A surface that mixes hydrophobic side chains with many carboxylates sets a binder two tasks: it must shield the first from water without leaving the second buried and unpaired. The target here, a DUF2783 domain-containing protein from Betaproteobacteria, posed that problem.

Target sequence: MTALPLSDLEDIYDELAEAIDRVGPAQETVFLAKLTLALAHHLGDRALISKLIRDCEMPVEEAESPDTLSL

The starting design was an 85-residue minibinder: DITVIIILILIAAVVLARNFRPEGGNSVRTYRFRIGNVTAIVRIVARDGEIYVYITFYIRDDDDDDEERPIMTLRRRRFRRRRHQ

The two are predicted to dock like this:
Amino acid sequence: MTALPLSDLEDIYDELAEAIDRVGPAQETVFLAKLTLALAHHLGDRALISKLIRDCEMPVEEAESPDTLSL
Amino acid sequence: DITVIIILILIAAVVLARNFRPEGGNSVRTYRFRIGNVTAIVRIVARDGEIYVYITFYIRDDDDDDEERPIMTLRRRRFRRRRHQ
């Protein structure tokens, strides 16, 4: 059993970027919502999904200079 | 299931890079994601009219969590397709 190689992750990034460009800004939110639900379904871990939702509600703290890893 | 977590972080990185609005020549934004035993550092660098995305994953094992995990270098310019030539 092999984990996803780096080249697969790069390909997925490109596919996502091209799909977002194709659907346009008006439909980006719906596209991402659909994709998020599909991935959440595959993940099948309600506790993790709930934690991710709470984490994403927190404002992202941006660093203008090199920053430290937050634990 | 670490693979799905990594893919979700990739989605977040794409969205953040798409919405990044650089100001001036050098702009760096650093985002930290901590999900279970996975920590991801997403660095979005605007330089010379291009946007570069660097993602480093740290996976906390029971005993060996200081070993560097796969490093993925994504060089994307605001979701512009370069293959349309």
């Amino acid at each position: 059993m092999t984990a996803l190689p780096l080249s697969d992750l790069e390909d997925i990034y490109d596919e996502l970027a091209e799909a977002i460009d194709r659907v346009g800004p008006a439909q980006e939110t719906v596209f991402l919502a659909k994709l998020t639900l599909a991935l959440a379904h595959h993940l099948g871990d309600r506790a993790l999904i709930s934690k991710l939702i709470r984490d994403c509600e927190m404002p992202v703290e941006e660093a203008e200079s090199p920053d430290t890893l937050s634990l | 299931d670490i693979t799905v977590i990594i893919i979700l972080i990739l989605i977040a990185a794409v969205v953040l890079a798409r919405n990044f609005r650089p100001e001036g020549g050098n702009s760096v934004r650093t985002y930290r994601f901590r999900i279970g035993n996975v920590t991801a550092i997403v660095r979005i660098v605007a330089r010379d009219g291009e946007i570069y995305v660097y993602i480093t994953f740290y996976i906390r094992d029971d005993d060996d969590d200081d070993e560097e995990r796969p490093i993925m270098t994504l060089r994307r310019r605001r979701f512009r397709r370069r293959r349309h030539q």

All structures and outcomes were computed, by predicting each complex and evaluating its interface, and none was measured. The starting design could not be placed reliably on the target. Each mutant was made from the best design so far, and mutations always refer to the binder.

R83L left predicted affinity about level. This loop position lost a positive charge, but neither version had a dependable binding mode, and the mutation was set aside.

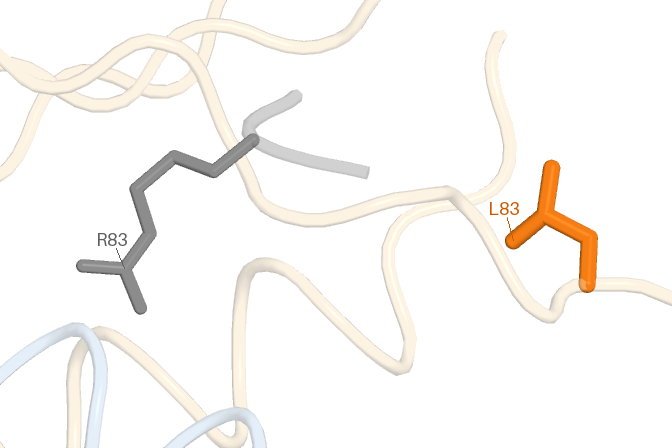
R83L, with the old binder overlaid on the new pose and no target residue near enough to draw; close-ups show old side chains in gray, new ones in orange and target residues in blue. Each close-up shows one of several predicted models, with close polar atoms joined by dashes; the discussion ignores those that don't recur across predictions.

D48G was predicted to be tolerated, without benefit. The glycine, which replaced a loop carboxylate, made no persistent contact with the target and was not kept.

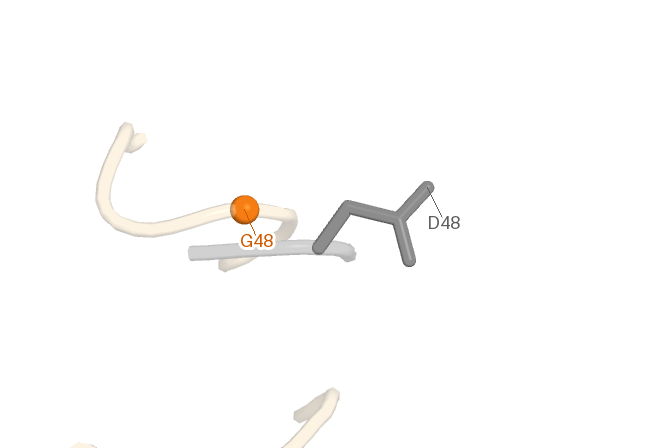
D48G, with no target residue near enough to draw.

With I71L+L74I+F79R, computed binding hardly moved. Two aliphatic side chains in strand 4 changed shape and a loop aromatic became charged, yet the binder's placement stayed uncertain. The starting design remained the reference.

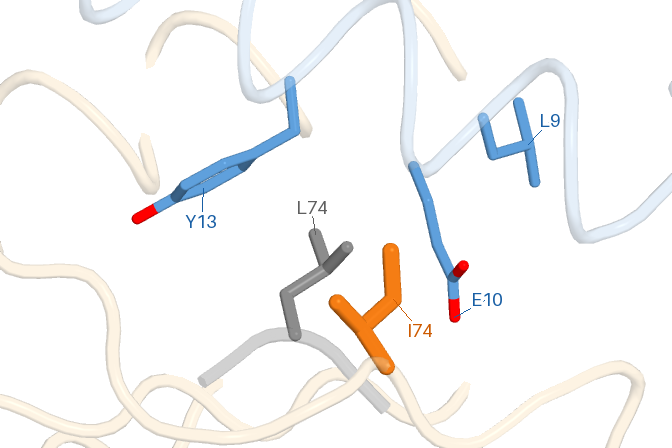
L74I beside target L9, E10 and Y13.

R81L made no appreciable difference to predicted affinity and was dropped. Trading another loop arginine for leucine produced no well-defined complex.

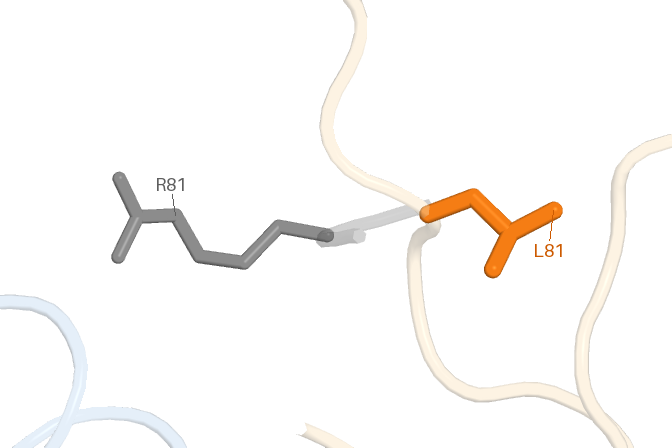
R81L, with the old binder overlaid on the new pose and no target residue in range.

R76S was predicted to be neutral. Strand 4 exchanged a long cation for a small hydroxyl, but without a reliable pose there were no contacts to compare. Arginine stayed.

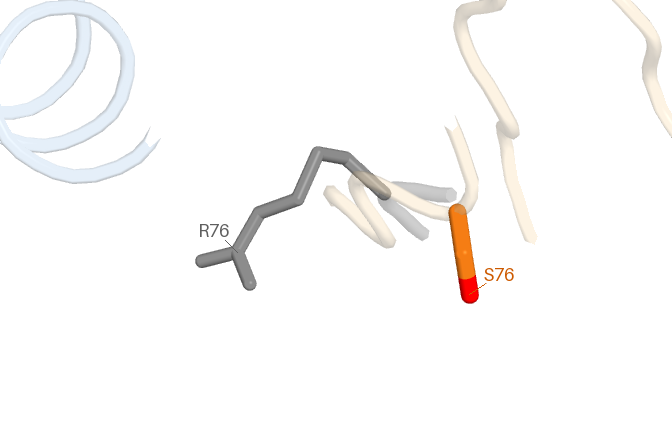
R76S, with the old binder overlaid on the new pose and no target residue nearby.

R32E left computed binding essentially unchanged. This charge reversal in strand 1 did not settle the binder's position and was not carried forward.

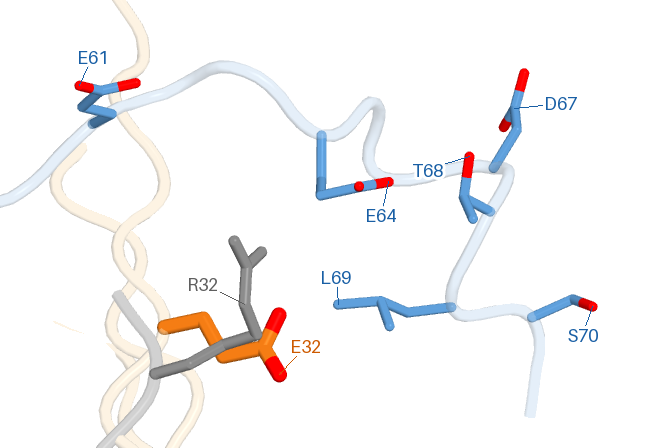
R32E with target E61, E64, D67, L69 and S70.

Y31F was predicted to strengthen binding greatly. A defined complex emerged, with F31 in strand 1 resting against V60 and E62 of a target loop. Phenylalanine lacks only the hydroxyl of tyrosine, so this patch may have favored a ring with no polar group to strip of water. The mutant became the best design so far.

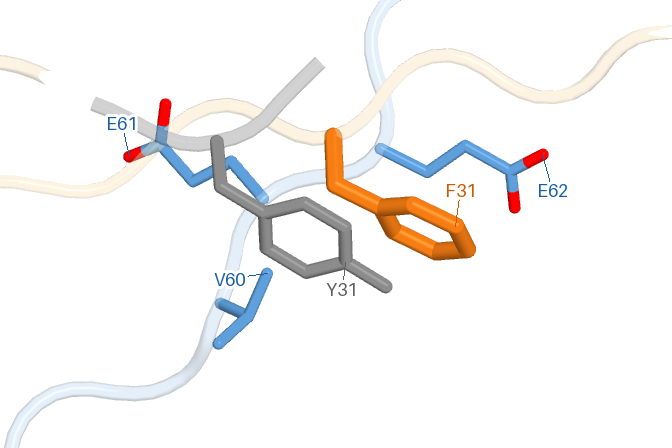
Y31F beside target V60, E61 and E62.

For T3E+V53T+R76Y, predicted affinity fell steeply. Beforehand, T3 in helix 1 had touched target L4, V53 in strand 3 had met target Y13, and R76 had lain against target Y13 and D14, forming a salt bridge with the latter. The mutant no longer docked convincingly and was discarded. Losing an ion pair that mattered once a pose existed was a plausible cause, although the three mutations were not separated.

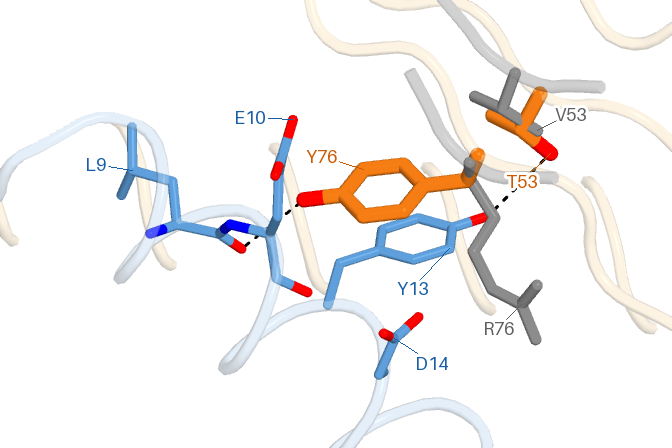
R76Y and V53T with target L9, E10, Y13 and D14.

V14A+F33M+V53H raised computed binding. In helix 1, V14 had contacted target Y13 and A17, whereas the smaller alanine met target Y13 and L16. M33 in strand 1 preserved the contact with target V60, and H53 added a hydrogen bond to the packing against target Y13. The pose also shifted: binder I7 reached target I12, binder L8 reached target L52, and binder L10 moved from target I12 to Y13. Either a better-seated helix or the hydrogen bond could have helped. All three mutations were kept.

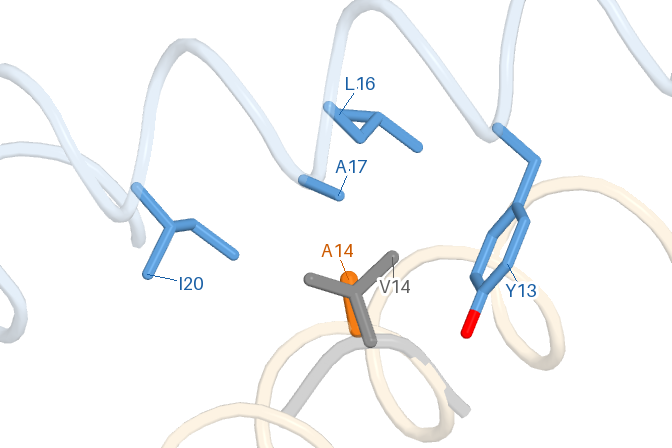
V14A among target Y13, L16, A17 and I20.

R32Q+I35V+R76E was predicted to weaken binding. Q32 retained the backbone hydrogen bond to target E61 but lost the salt bridge, while V35 in strand 1 still touched target C56. E76 gave up both target Y13 and the ion pair with target D14, and binder L8 parted from target L52. The result was consistent with a preference for cations opposite these carboxylates, and the mutant was rejected.

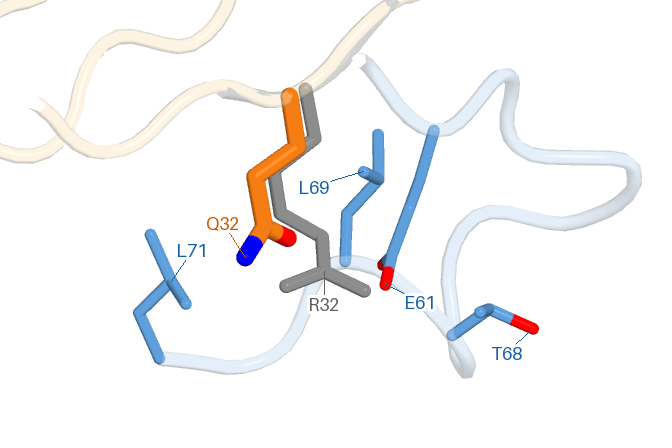
R32Q with target E61, T68, L69 and L71.

With T3E alone, predicted affinity rose. Threonine had only grazed target M1, A3 and L4; the longer glutamate lay against target L4, and binder E68, in a loop, gained contact with target L71. Greater reach may have accounted for the improvement, which also suggested that the earlier loss with T3E+V53T+R76Y owed more to the other two mutations. E3 was adopted.

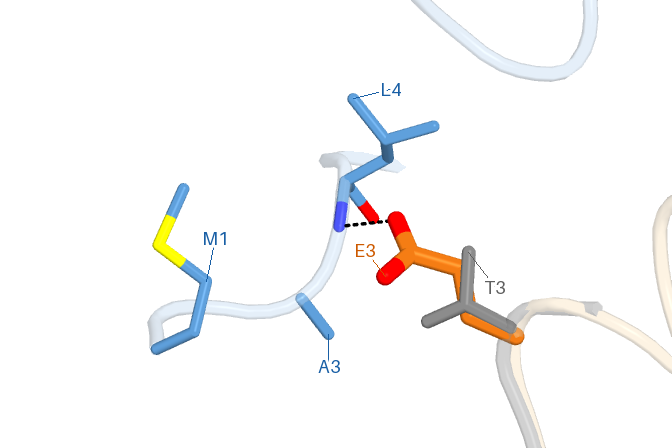
T3E beside target M1, A3 and L4.

D1S+N19R+R78D was predicted to be advantageous. In helix 1, N19 had lacked a stable partner, but R19 formed a salt bridge with target E28, which binder R18 relinquished. S1 only brushed target L48, where aspartate had packed, and position 78 in strand 4 had no lasting contact in either form. Binder M72 also gained target L6, and binder R76 gained target A17. The rearranged ion pairing and added packing may both have contributed, and the set was carried forward.

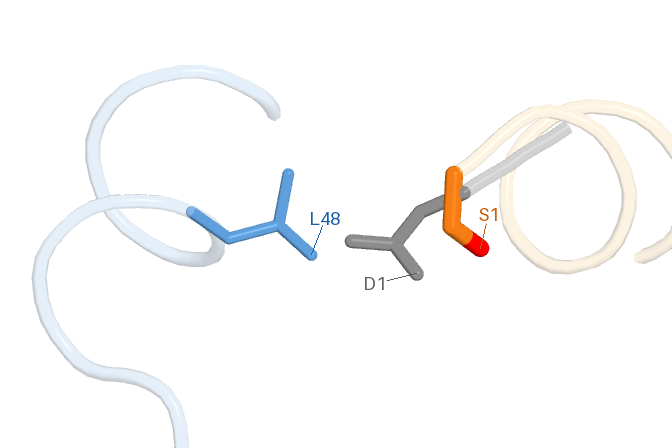
D1S beside target L48.

Computed binding went down sharply with E3F+R29A+E68Q. Position 3 exchanged target A3, its partner by then, for target L4. Alanine removed the salt bridge from R29 in strand 1 to target E62, Q68 lost a marginal contact with target L71, and binder R76 left target A17. The missing salt bridge was a likely contributor, though it was not tested alone. None of these mutations was retained.

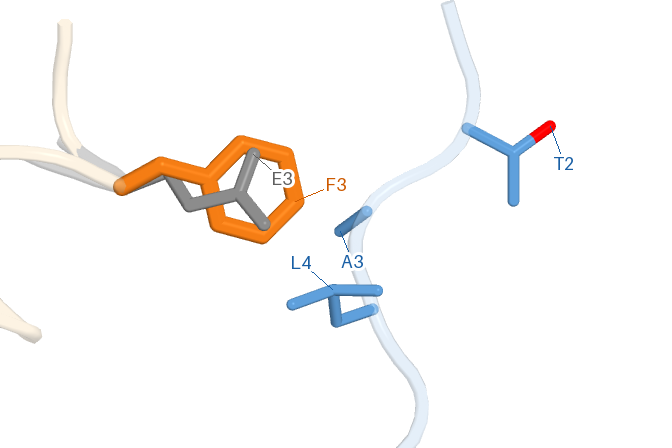
E3F with target T2, A3 and L4.

V4W was predicted to be tolerated, with no clear gain. Valine in helix 1 had touched target L43, and the indole reached target M1 and L39 as well. The contacts did not explain why this broader packing brought no benefit. Valine stayed.

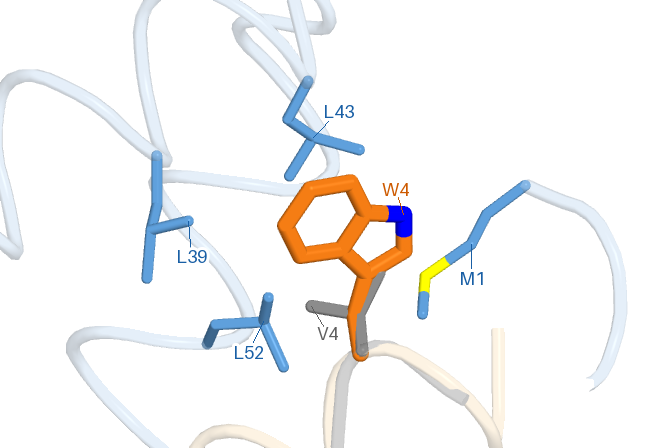
V4W among target M1, L39, L43 and L52.

I6M+A14G+A17K, all in helix 1, was predicted to be severely damaging. M6 still met target L9, but G14 merely skimmed target Y13 and I20, where alanine had rested on target Y13 and L16. K17 lost alanine's faint contact with target Y13. Binder R18 regained target E28, yet binder V15, M72 and R75 lost their respective contacts with target L32, L6 and E10. Glycine may have removed useful packing and loosened the helix, although its share was not isolated. The mutant was abandoned.

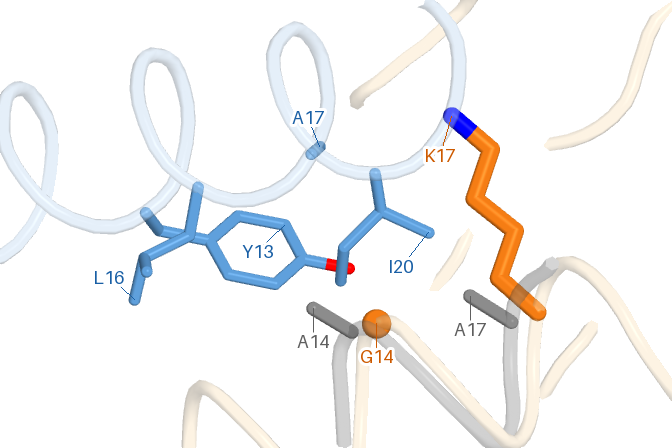
A14G and A17K with target Y13, L16, A17 and I20.

After V15I+R32K+Y58F, predicted affinity fell a long way. I15 in helix 1 still met target L32, and F58 in strand 3 still met target L71. K32 kept the hydrogen bonds to the backbone of target E61 and S70 and the packing against target L69, but lost the salt bridge to target E61. Binder R76 also lost target A17. Lysine is still positive, so guanidinium geometry may have mattered beyond charge, though these modest changes did not fully explain so large a drop. The mutant was not kept.

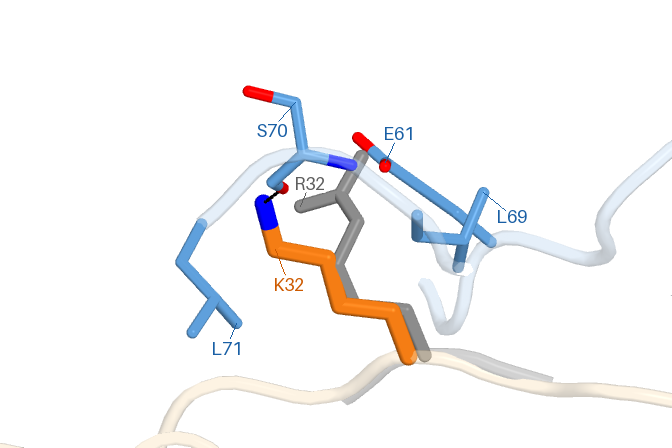
R32K with target E61, L69, S70 and L71.

The best design overall carried D1S+T3E+V14A+N19R+Y31F+F33M+V53H+R78D. Its interface was modelled with confidence, and its computed binding far exceeded that of the start.

Final sequence: SIEVIIILILIAAAVLARRFRPEGGNSVRTFRMRIGNVTAIVRIVARDGEIYHYITFYIRDDDDDDEERPIMTLRRRDFRRRRHQ

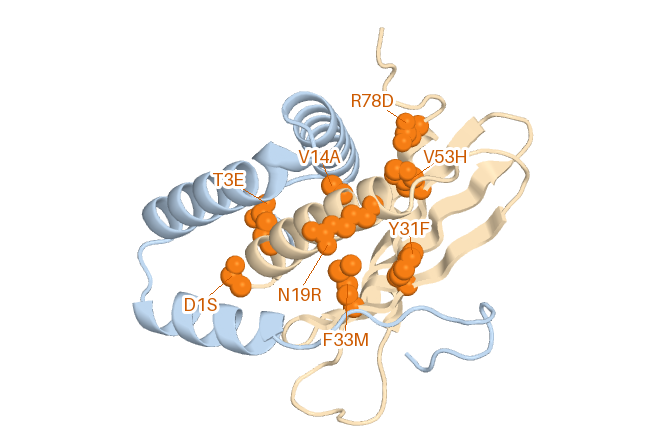
The final complex, with the target in pale blue, the binder in pale orange and side chains that differ from the start as orange spheres.

The predictions favored a binder that combined nonpolar packing with well-placed arginines. Along its helix, aliphatic residues at 4, 6, 7, 8, 10, 11 and 15 covered target L9, I12, Y13, L16, L32, L35, L43 and L52, with a small alanine at 14. Binder H53, I55, L74 and R76 gathered around target Y13, the histidine supplying a hydrogen bond. Strand 1 paired with the backbone of target E61 and A63 and presented nonpolar F31 and M33 to target V60, with phenylalanine at 31 the best-supported single choice. Binder arginines at 18 and 21 met target D21, while those at 19, 29, 32 and 76 met target E28, E62, E61 and D14, respectively.

The predictions disfavored tyrosine at binder position 31 and gave no reward for extra bulk at 4. Once a pose was established, they also disfavored mutants that placed glycine at 14 or replaced R29, R32 or R76, even R32 with lysine, although those cautions rested on mutations made in combination.